# Mutating a minibinder against a Frankia DUF222 protein

The target is a DUF222 domain-containing protein from Frankia.

Target sequence: MATEGDRTEALRASLVPAYKRGIPHAADLASNGEVRPLLDLLVPADGRASEHQRARTAHRMIVTAVDALTSPRADAAAIMLGLVSAPPGRDRGITARKEAAAQQHGISADWFTRSELEPMTLALAMELDQQLRRTEGRTVTDPYRYRDPSTLPPPPPATSFRPRPAAMPPPPPAVPIPPRRRPPAEQS

Starting binder: SEEGDSPEEREERRRGLLRFARYLYRSLMRKLAKRGQATPELRRKLRREYEAYVAAQDAGAPPTEERFDAWWRRLMRLVKESEERARRAR

This is the structural model for those sequences.
Amino acid sequence: MATEGDRTEALRASLVPAYKRGIPHAADLASNGEVRPLLDLLVPADGRASEHQRARTAHRMIVTAVDALTSPRADAAAIMLGLVSAPPGRDRGITARKEAAAQQHGISADWFTRSELEPMTLALAMELDQQLRRTEGRTVTDPYRYRDPSTLPPPPPATSFRPRPAAMPPPPPAVPIPPRRRPPAEQS
Amino acid sequence: SEEGDSPEEREERRRGLLRFARYLYRSLMRKLAKRGQATPELRRKLRREYEAYVAAQDAGAPPTEERFDAWWRRLMRLVKESEERARRAR
């Protein structure tokens, strides 16, 4: 098994090109060569699953990782990856997505890019690495790493999965407008 | 799950956050050096904050995203203050 740092860094680096055009659909993981390394890291080709099936699985993993982040970071990541709906034929470019993602944090797009984009990307990479380890943990029970796992009975579920923290507070508003906004009920 | 962390989950999160912190700290230091912004004073302040975070985690501080984000915001505040000081000195 590669060290946790090596795979996490590979995942982080492979996520960055996805911000350029987004991955709104699973097919984007198969058709965009710049994000192909991300697909290959998440669901390696093994000759059994079709490329379409691999892309669907990887896309679900990415959506799950985004959902595991705490808002506003989860919302910003969804925006940066193009996972939120846009009008047909009116895809947001990366600049507009940075502005919208920064609005989730109440900061400027420039400060978001300098202070949050990299931590957000690394948090996504860590979540994806955790999903991969959970799958690997289900198939390996050898404490000494010398036994063939295909010859062992299925182990009980491991508890190494890291649950999504639910208690992260939203960042304070950075908007200069008074805090007494129109009641939130107008927006729900 | 609704329950908080098991001891195993807590320690795994601690290790993950420490790797995360090391990566971001090293990345920040490289970027500042490349841009000519890594004054000796700023480097000392960033190093001190990083080492304090690591020491707190080694001493058993809760490995929460809230603590991690507060630490990162302190680093970014130091960078911003250093940039403002440099701008005023022109």
């Amino acid at each position: 098994m590669a060290t946790e740092g090596d795979r996490t860094e590979a995942l982080r680096a492979s996520l960055v090109p996805a911000y350029k055009r987004g991955i709104p659909h699973a097919a984007d993981l198969a058709s965009n060569g710049e994000v192909r390394p991300l697909l290959d890291l998440l669901v390696p080709a093994d000759g059994r699953a079709s490329e379409h099936q691999r892309a669907r699985t990887a896309h679900r993993m990415i959506v799950t990782a985004v959902d595991a982040l705490t808002s506003p970071r989860a919302d910003a990541a969804a925006i940066m990856l193009g996972l939120v709906s846009a009008p047909p034929g009116r895809d947001r470019g990366i600049t507009a997505r940075k502005e919208a993602a920064a609005q989730q944090h109440g900061i400027s797009a420039d400060w978001f890019t300098r202070s949050e984009l990299e931590p957000m990307t690394l948090a996504l990479a860590m979540e994806l690495d955790q999903q991969l380890r959970r799958t690997e943990g289900r198939t390996v029970t050898d404490p000494y790493r010398y036994r063939d796992p295909s010859t062992l009975p299925p182990p009980p579920p491991a508890t190494s999965f890291r649950p999504r923290p639910a208690a992260m507070p939203p960042p304070p508003p950075a908007v200069p407008i008074p805090p007494r906004r129109r009641p939130p009920a107008e927006q729900s | 799950s609704e329950e908080g962390d098991s001891p195993e989950e807590r320690e795994e999160r601690r290790r993950g956050l420490l790797r995360f912190a090391r990566y971001l700290y090293r990345s920040l230091m490289r970027k500042l050096a490349k841009r000519g912004q890594a004054t000796p004073e700023l480097r000392r302040k960033l190093r001190r904050e990083y080492e304090a975070y690591v020491a707190a985690q080694d001493a058993g501080a809760p490995p929460t995203e809230e603590r991690f984000d507060a630490w990162w915001r302190r680093l970014m505040r130091l960078v911003k203050e250093s940039e403002e000081r440099a701008r005023r000195a022109r």

Every structure and binding outcome here comes from prediction, and none has been measured.

## E65M

In the starting design, our first reference, E65 sits on helix 3 with no lasting target contact. For E65M, the model expects binding to rise sharply. The binder shifts, M65 rests against target A123, and binder E12 and R13 gain contacts with target E4 and M126, respectively. This patch probably prefers a side chain with a nonpolar stretch and no negative charge. The variant becomes the reference.

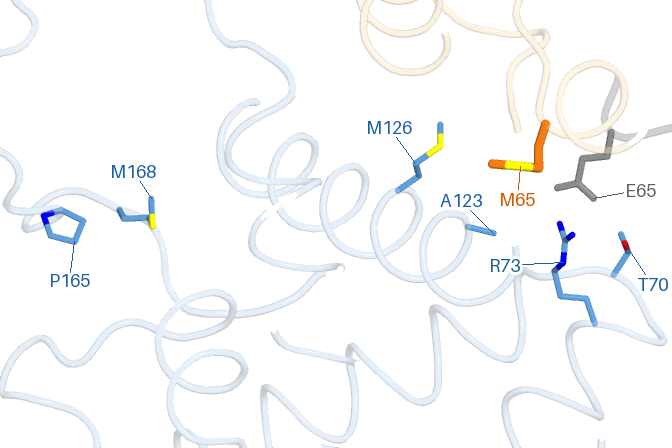
E65M near target R73, A123 and M126, with the old side chain gray, the new one orange and target residues blue. Dashes in these pictures mark polar contacts in a single prediction; the text counts only contacts that most of the models share.

## L17E

Binder L17, on helix 1, lies against target M126. As a result of L17E, predicted affinity decreases steeply. The pose moves, E17 only grazes M126, and binder R13 loses its contact with that methionine. A carboxylate is likely a poor partner for so nonpolar a residue. L17 stays.

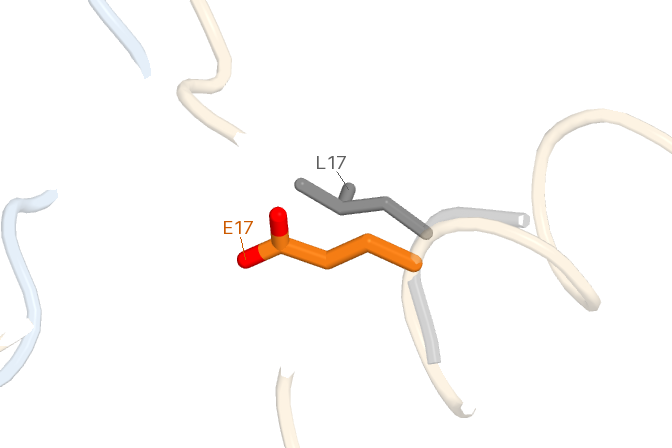
L17E, with the old binder laid onto the new pose and no target residue near enough to draw.

## R19Q+D69Q

Binder R19 (helix 1) touches target G5, while D69 (helix 3) forms a salt bridge with target R73. Modelled binding under R19Q+D69Q is severely impaired. The binder cannot be placed reliably, so there are no new contacts to interpret. Losing the bridge may matter, but either mutation could be responsible, and neither is kept.

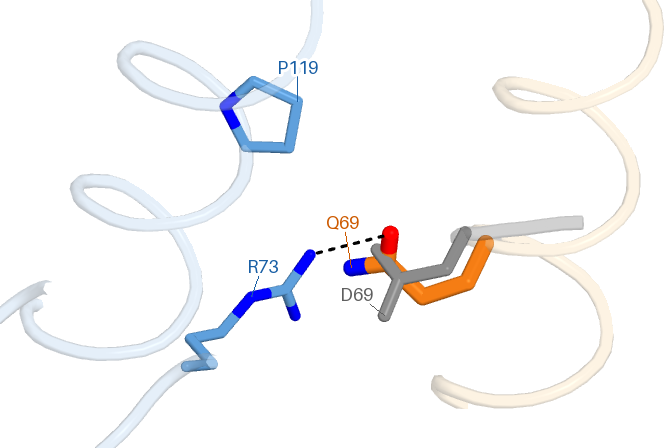
D69Q with target R73 and P119.

## E12R+L24F

On helix 1, binder E12 touches target E4 and pairs with target R133, while L24 meets target E118. The binder with E12R+L24F is predicted to bind far more avidly than the reference, and replaces it. F24 spreads across target E118, P119 and L122. Binder R12 still touches E4 and R133, but trades the salt bridge for a like-charge encounter. The ring's broader packing is the likelier explanation, though the pair leaves the credit unresolved.

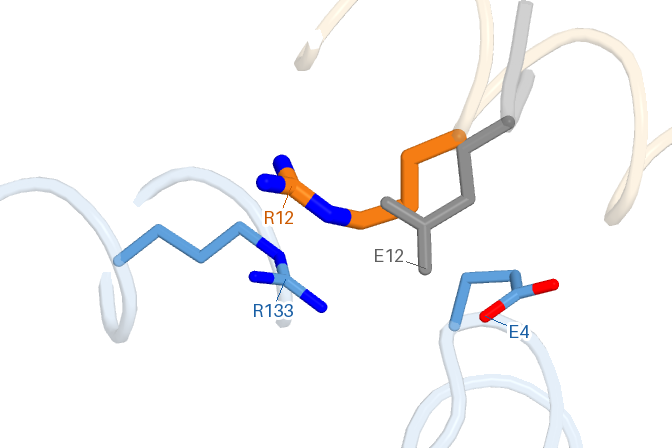
E12R with target E4 and R133.

## G16V+Y23Q

Also on helix 1, binder G16 has no stable partner and Y23 only brushes target R12. For G16V+Y23Q, the model expects binding to rise. V16 settles against target E4 and G5, and Q23 hydrogen-bonds to target E9. Binder R12 gains a salt bridge to target D129, and binder R19 a hydrogen bond to the target's E4 backbone. Added packing and better polar pairing may both contribute. Both mutations join the reference.

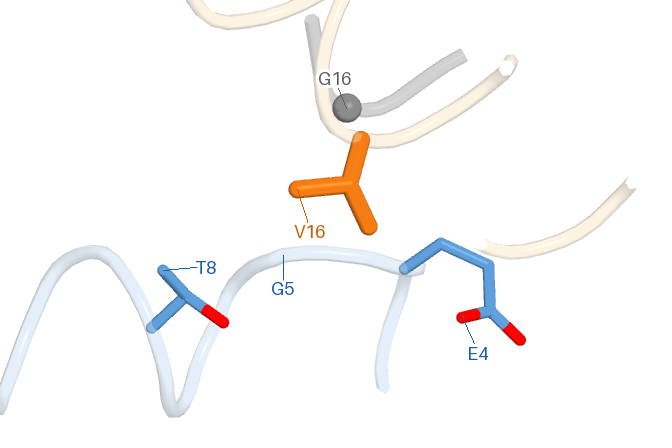
G16V with target E4, G5 and T8.

## R12Q+E83D

Binder R12 touches target E4 and R133 and pairs with D129, while binder E83, on helix 3, pairs with target R114. After R12Q+E83D, predicted affinity roughly holds. Q12 keeps only the E4 contact and D83 has no regular partner, suggesting that neither salt bridge is essential. The reference stands.

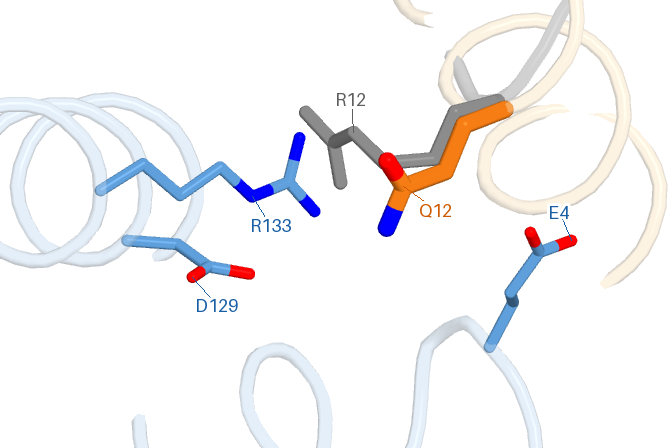
R12Q with target E4, D129 and R133.

## M65Q+W72A

Binder M65 now covers target P119, L122 and A123. Further along helix 3, W72 leans on target P119 and hydrogen-bonds to the backbone of target S115. Computed binding under M65Q+W72A is impaired. Q65 retains only A123, A72 scarcely reaches P119, and the pose shifts, rearranging helix 1's contacts. Reduced cover over the proline is a plausible cause, to which either mutation could contribute. Both are dropped.

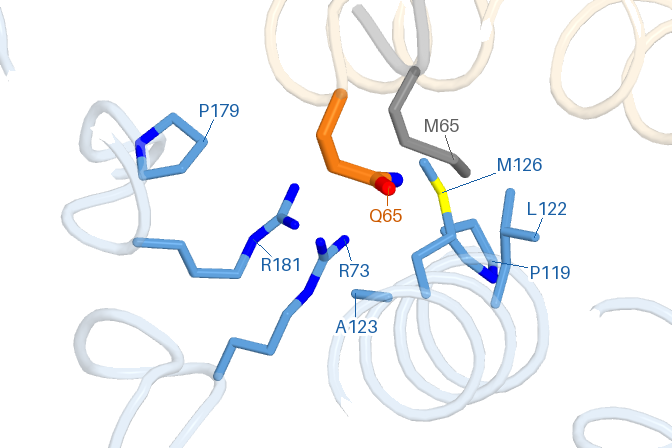
M65Q with target P119, L122, A123 and M126.

## S1E+R35E

Binder S1, in the terminal loop, makes no sustained contact, and R35 on helix 1 sits near the similarly charged target R114. The binder with S1E+R35E is expected to bind about as avidly as the reference. Neither glutamate finds a partner, and binder R15 stops packing against target E4. Any repulsion relieved was probably minor. The reference is unchanged.

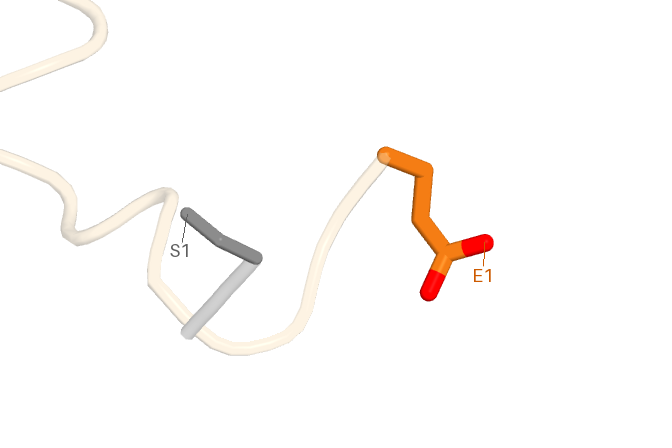
S1E, with the old binder overlaid on the new pose and no target residue within drawing range.

## F20L+F24Y

On helix 1, binder F20 contacts target T8, E9 and L122, and F24 contacts target E118, P119 and L122. For F20L+F24Y, the model expects binding to fall sharply. L20 loses T8, while Y24 stays on E118, hydrogen-bonding to its backbone, but leaves P119 and L122. Binder R19 gains a salt bridge to target E9. The new polar contacts apparently cannot replace the lost packing, though each mutation's share is unknown. Both phenylalanines stay.

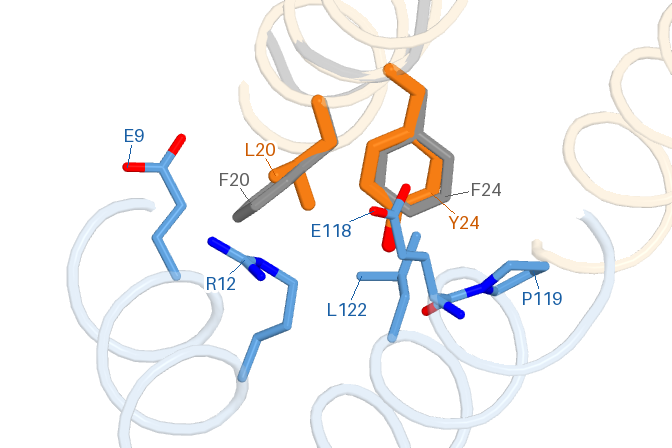
F20L+F24Y with target E9, R12, E118, P119 and L122, the old binder laid onto the new pose.

## R12Y+A86R

Binder R12 lies against target E4 and R133 and bridges to D129, whereas binder A86, on helix 3, has no consistent contact. With R12Y+A86R, predicted affinity stays about level. Y12 keeps the packing and hydrogen-bonds to D129, and R86 finds no partner. Position 12 seems not to need a positive charge. Neither mutation is carried forward.

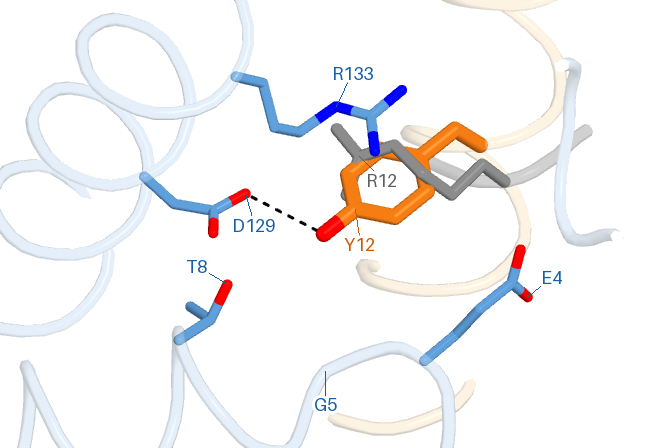
R12Y with target E4, D129 and R133.

## M65I

Binder M65 rests on target P119, L122 and A123. Modelled binding under M65I is essentially preserved. Isoleucine gives up P119 but keeps the other two, so a shorter, branched hydrophobic side chain appears sufficient. The reference retains methionine.

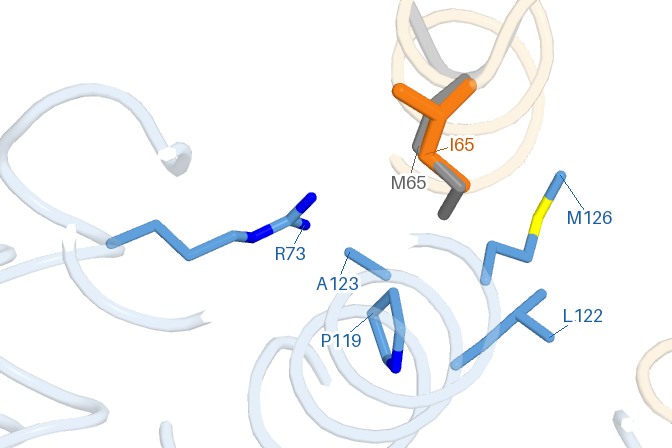
M65I with target P119, L122 and A123.

## L17V+M65F

Binder L17 meets target M126, beside the target P119, L122 and A123 patch under M65. The binder with L17V+M65F is predicted to bind about as avidly as the reference. V17 hardly reaches M126, while F65 covers the patch and extends to target R73 and M126. Binder R12 loses target D129, and binder R13 loses M126. The larger ring may offset the smaller valine, or both may be neutral. Neither is adopted.

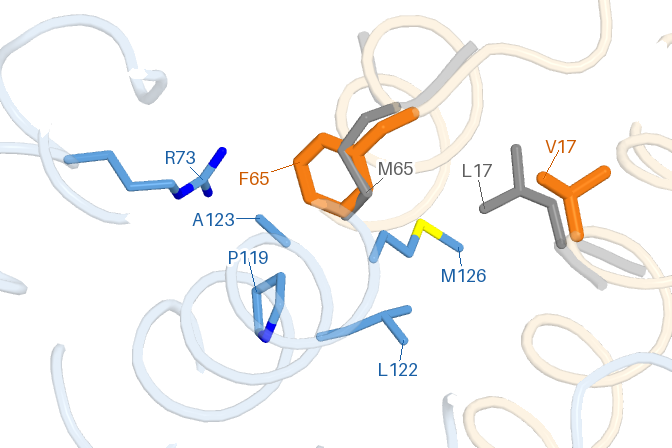
L17V+M65F with target R73, P119, L122, A123 and M126.

## R73L

Binder R73, on helix 3, pairs with target E116 but also lies near the target's own R73. For R73L, the model expects binding to hold. L73 packs against target W111, while the losses include binder W72's hydrogen bond to target S115. An attraction and a repulsion disappear together and may roughly cancel. The reference keeps arginine.

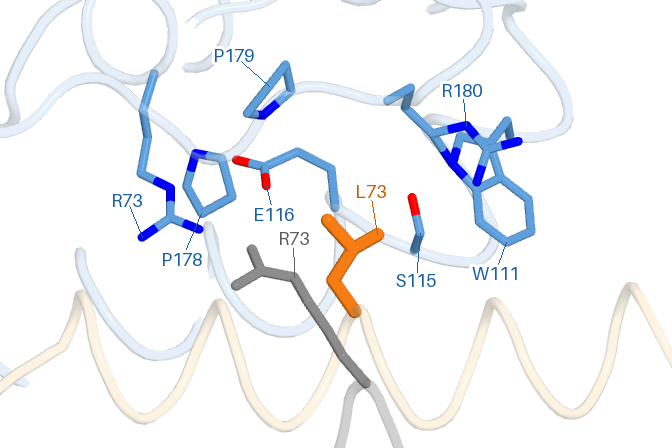
Binder R73L with target R73, W111, S115 and E116.

## F20R+M76W

Binder F20 sits against target T8, E9 and L122, and M76, on helix 3, against target W111 and S115. As a result of F20R+M76W, predicted affinity decreases. In a shifted pose, R20 loses T8 but forms a salt bridge to target E9 and a hydrogen bond to the target's G5 backbone. W76 adds packing and a backbone hydrogen bond at target R114. Binder R15, V16 and R19, however, lose contacts at target E4 and G5. Those losses, or the cost of partly burying a charge, may outweigh the gains. The pair is set aside.

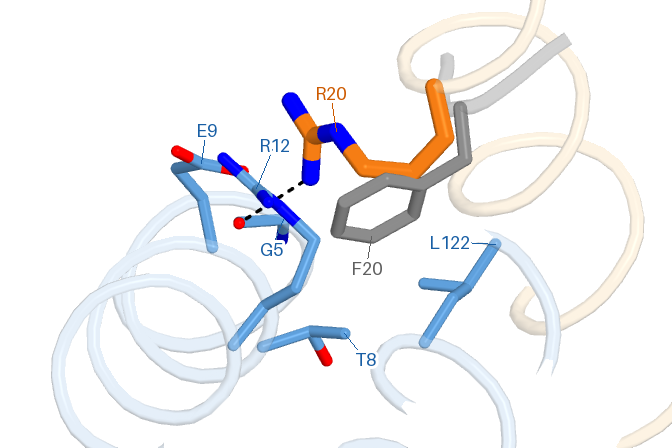
F20R with target G5, T8, E9, R12 and L122.

## Q37E+V79A

Binder Q37, in a loop, and V79, on helix 3, each just skim target R114. Computed binding under Q37E+V79A is largely preserved. Neither new residue engages the target, consistent with rim positions that contribute little. The reference remains.

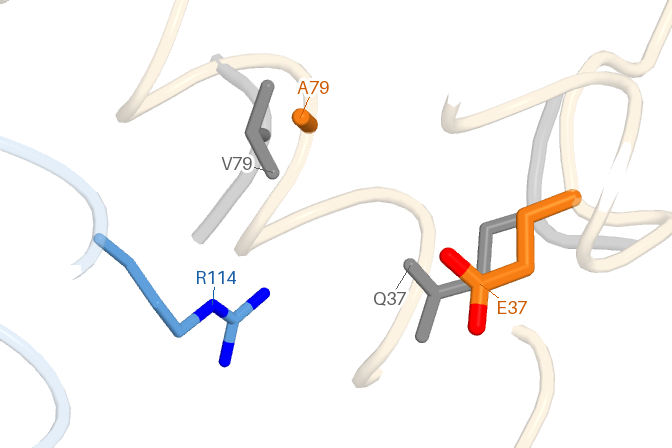
Q37E+V79A with target R114.

## M65R

Binder M65 spans target P119, L122 and A123. The binder with M65R is expected to bind roughly as avidly as the reference. R65 lies along target A123, M126 and E127 and forms a salt bridge with E127, while binder R12 and R73 lose their own bridges. Arginine's aliphatic stem probably supplies packing, and the nearby acid may help explain why glutamate fares poorly here. M65 stays.

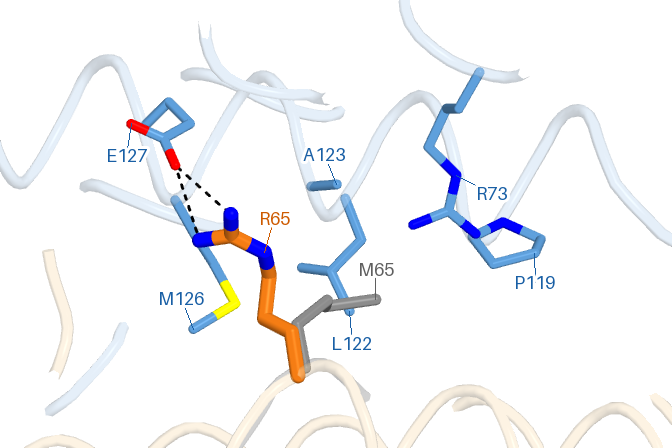
M65R with target A123, M126 and E127.

## S1D+K31N

Binder S1 has no regular partner, while K31, on helix 1, forms a salt bridge with target E118. For S1D+K31N, the model expects binding to hold. Neither replacement makes a lasting contact, so this bridge looks dispensable. The reference is retained.

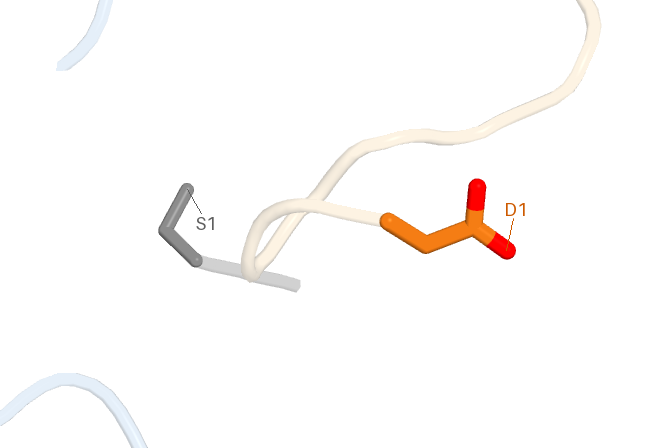
S1D, with the old binder superposed on the new pose and no target residue close enough to show.

## E12R+G16V+Y23Q+L24F+E65M

The best design overall carries these mutations and is predicted to bind far more strongly than the start, with a confidently modelled interface.

Final binder: SEEGDSPEERERRRRVLLRFARQFYRSLMRKLAKRGQATPELRRKLRREYEAYVAAQDAGAPPTMERFDAWWRRLMRLVKESEERARRAR

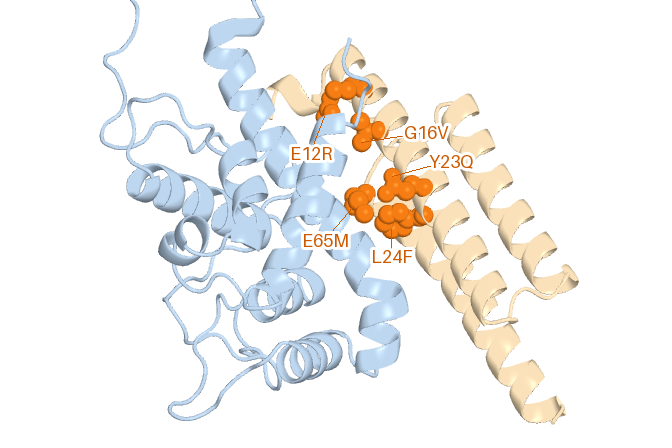
The final complex, with the target pale blue, the binder pale orange and side chains that differ from the start as orange spheres.

## What this target wants from a binder

The predictions favor nonpolar cover over target P119, L122, A123 and M126, supplied by binder L17, F20 and F24 on helix 1 and M65, F68 and W72 on helix 3. Single mutations give the clearest lessons: binder position 17 prefers leucine to glutamate, and position 65 accepts methionine, isoleucine or arginine about equally. The case for aromatic F20, F24 and W72 rests on paired mutations, as does that for V16 against target E4 and G5 and for Q23 bonding to target E9.

Peripheral charges appear more forgiving, since the salt bridges from binder positions 12, 31, 73 and 83 can each go with little predicted change. The changes to avoid are glutamate at binder position 17 or 65, neutralizing R19 and D69 together, and trading central aromatic packing for smaller or more polar side chains, even when they bring new hydrogen bonds.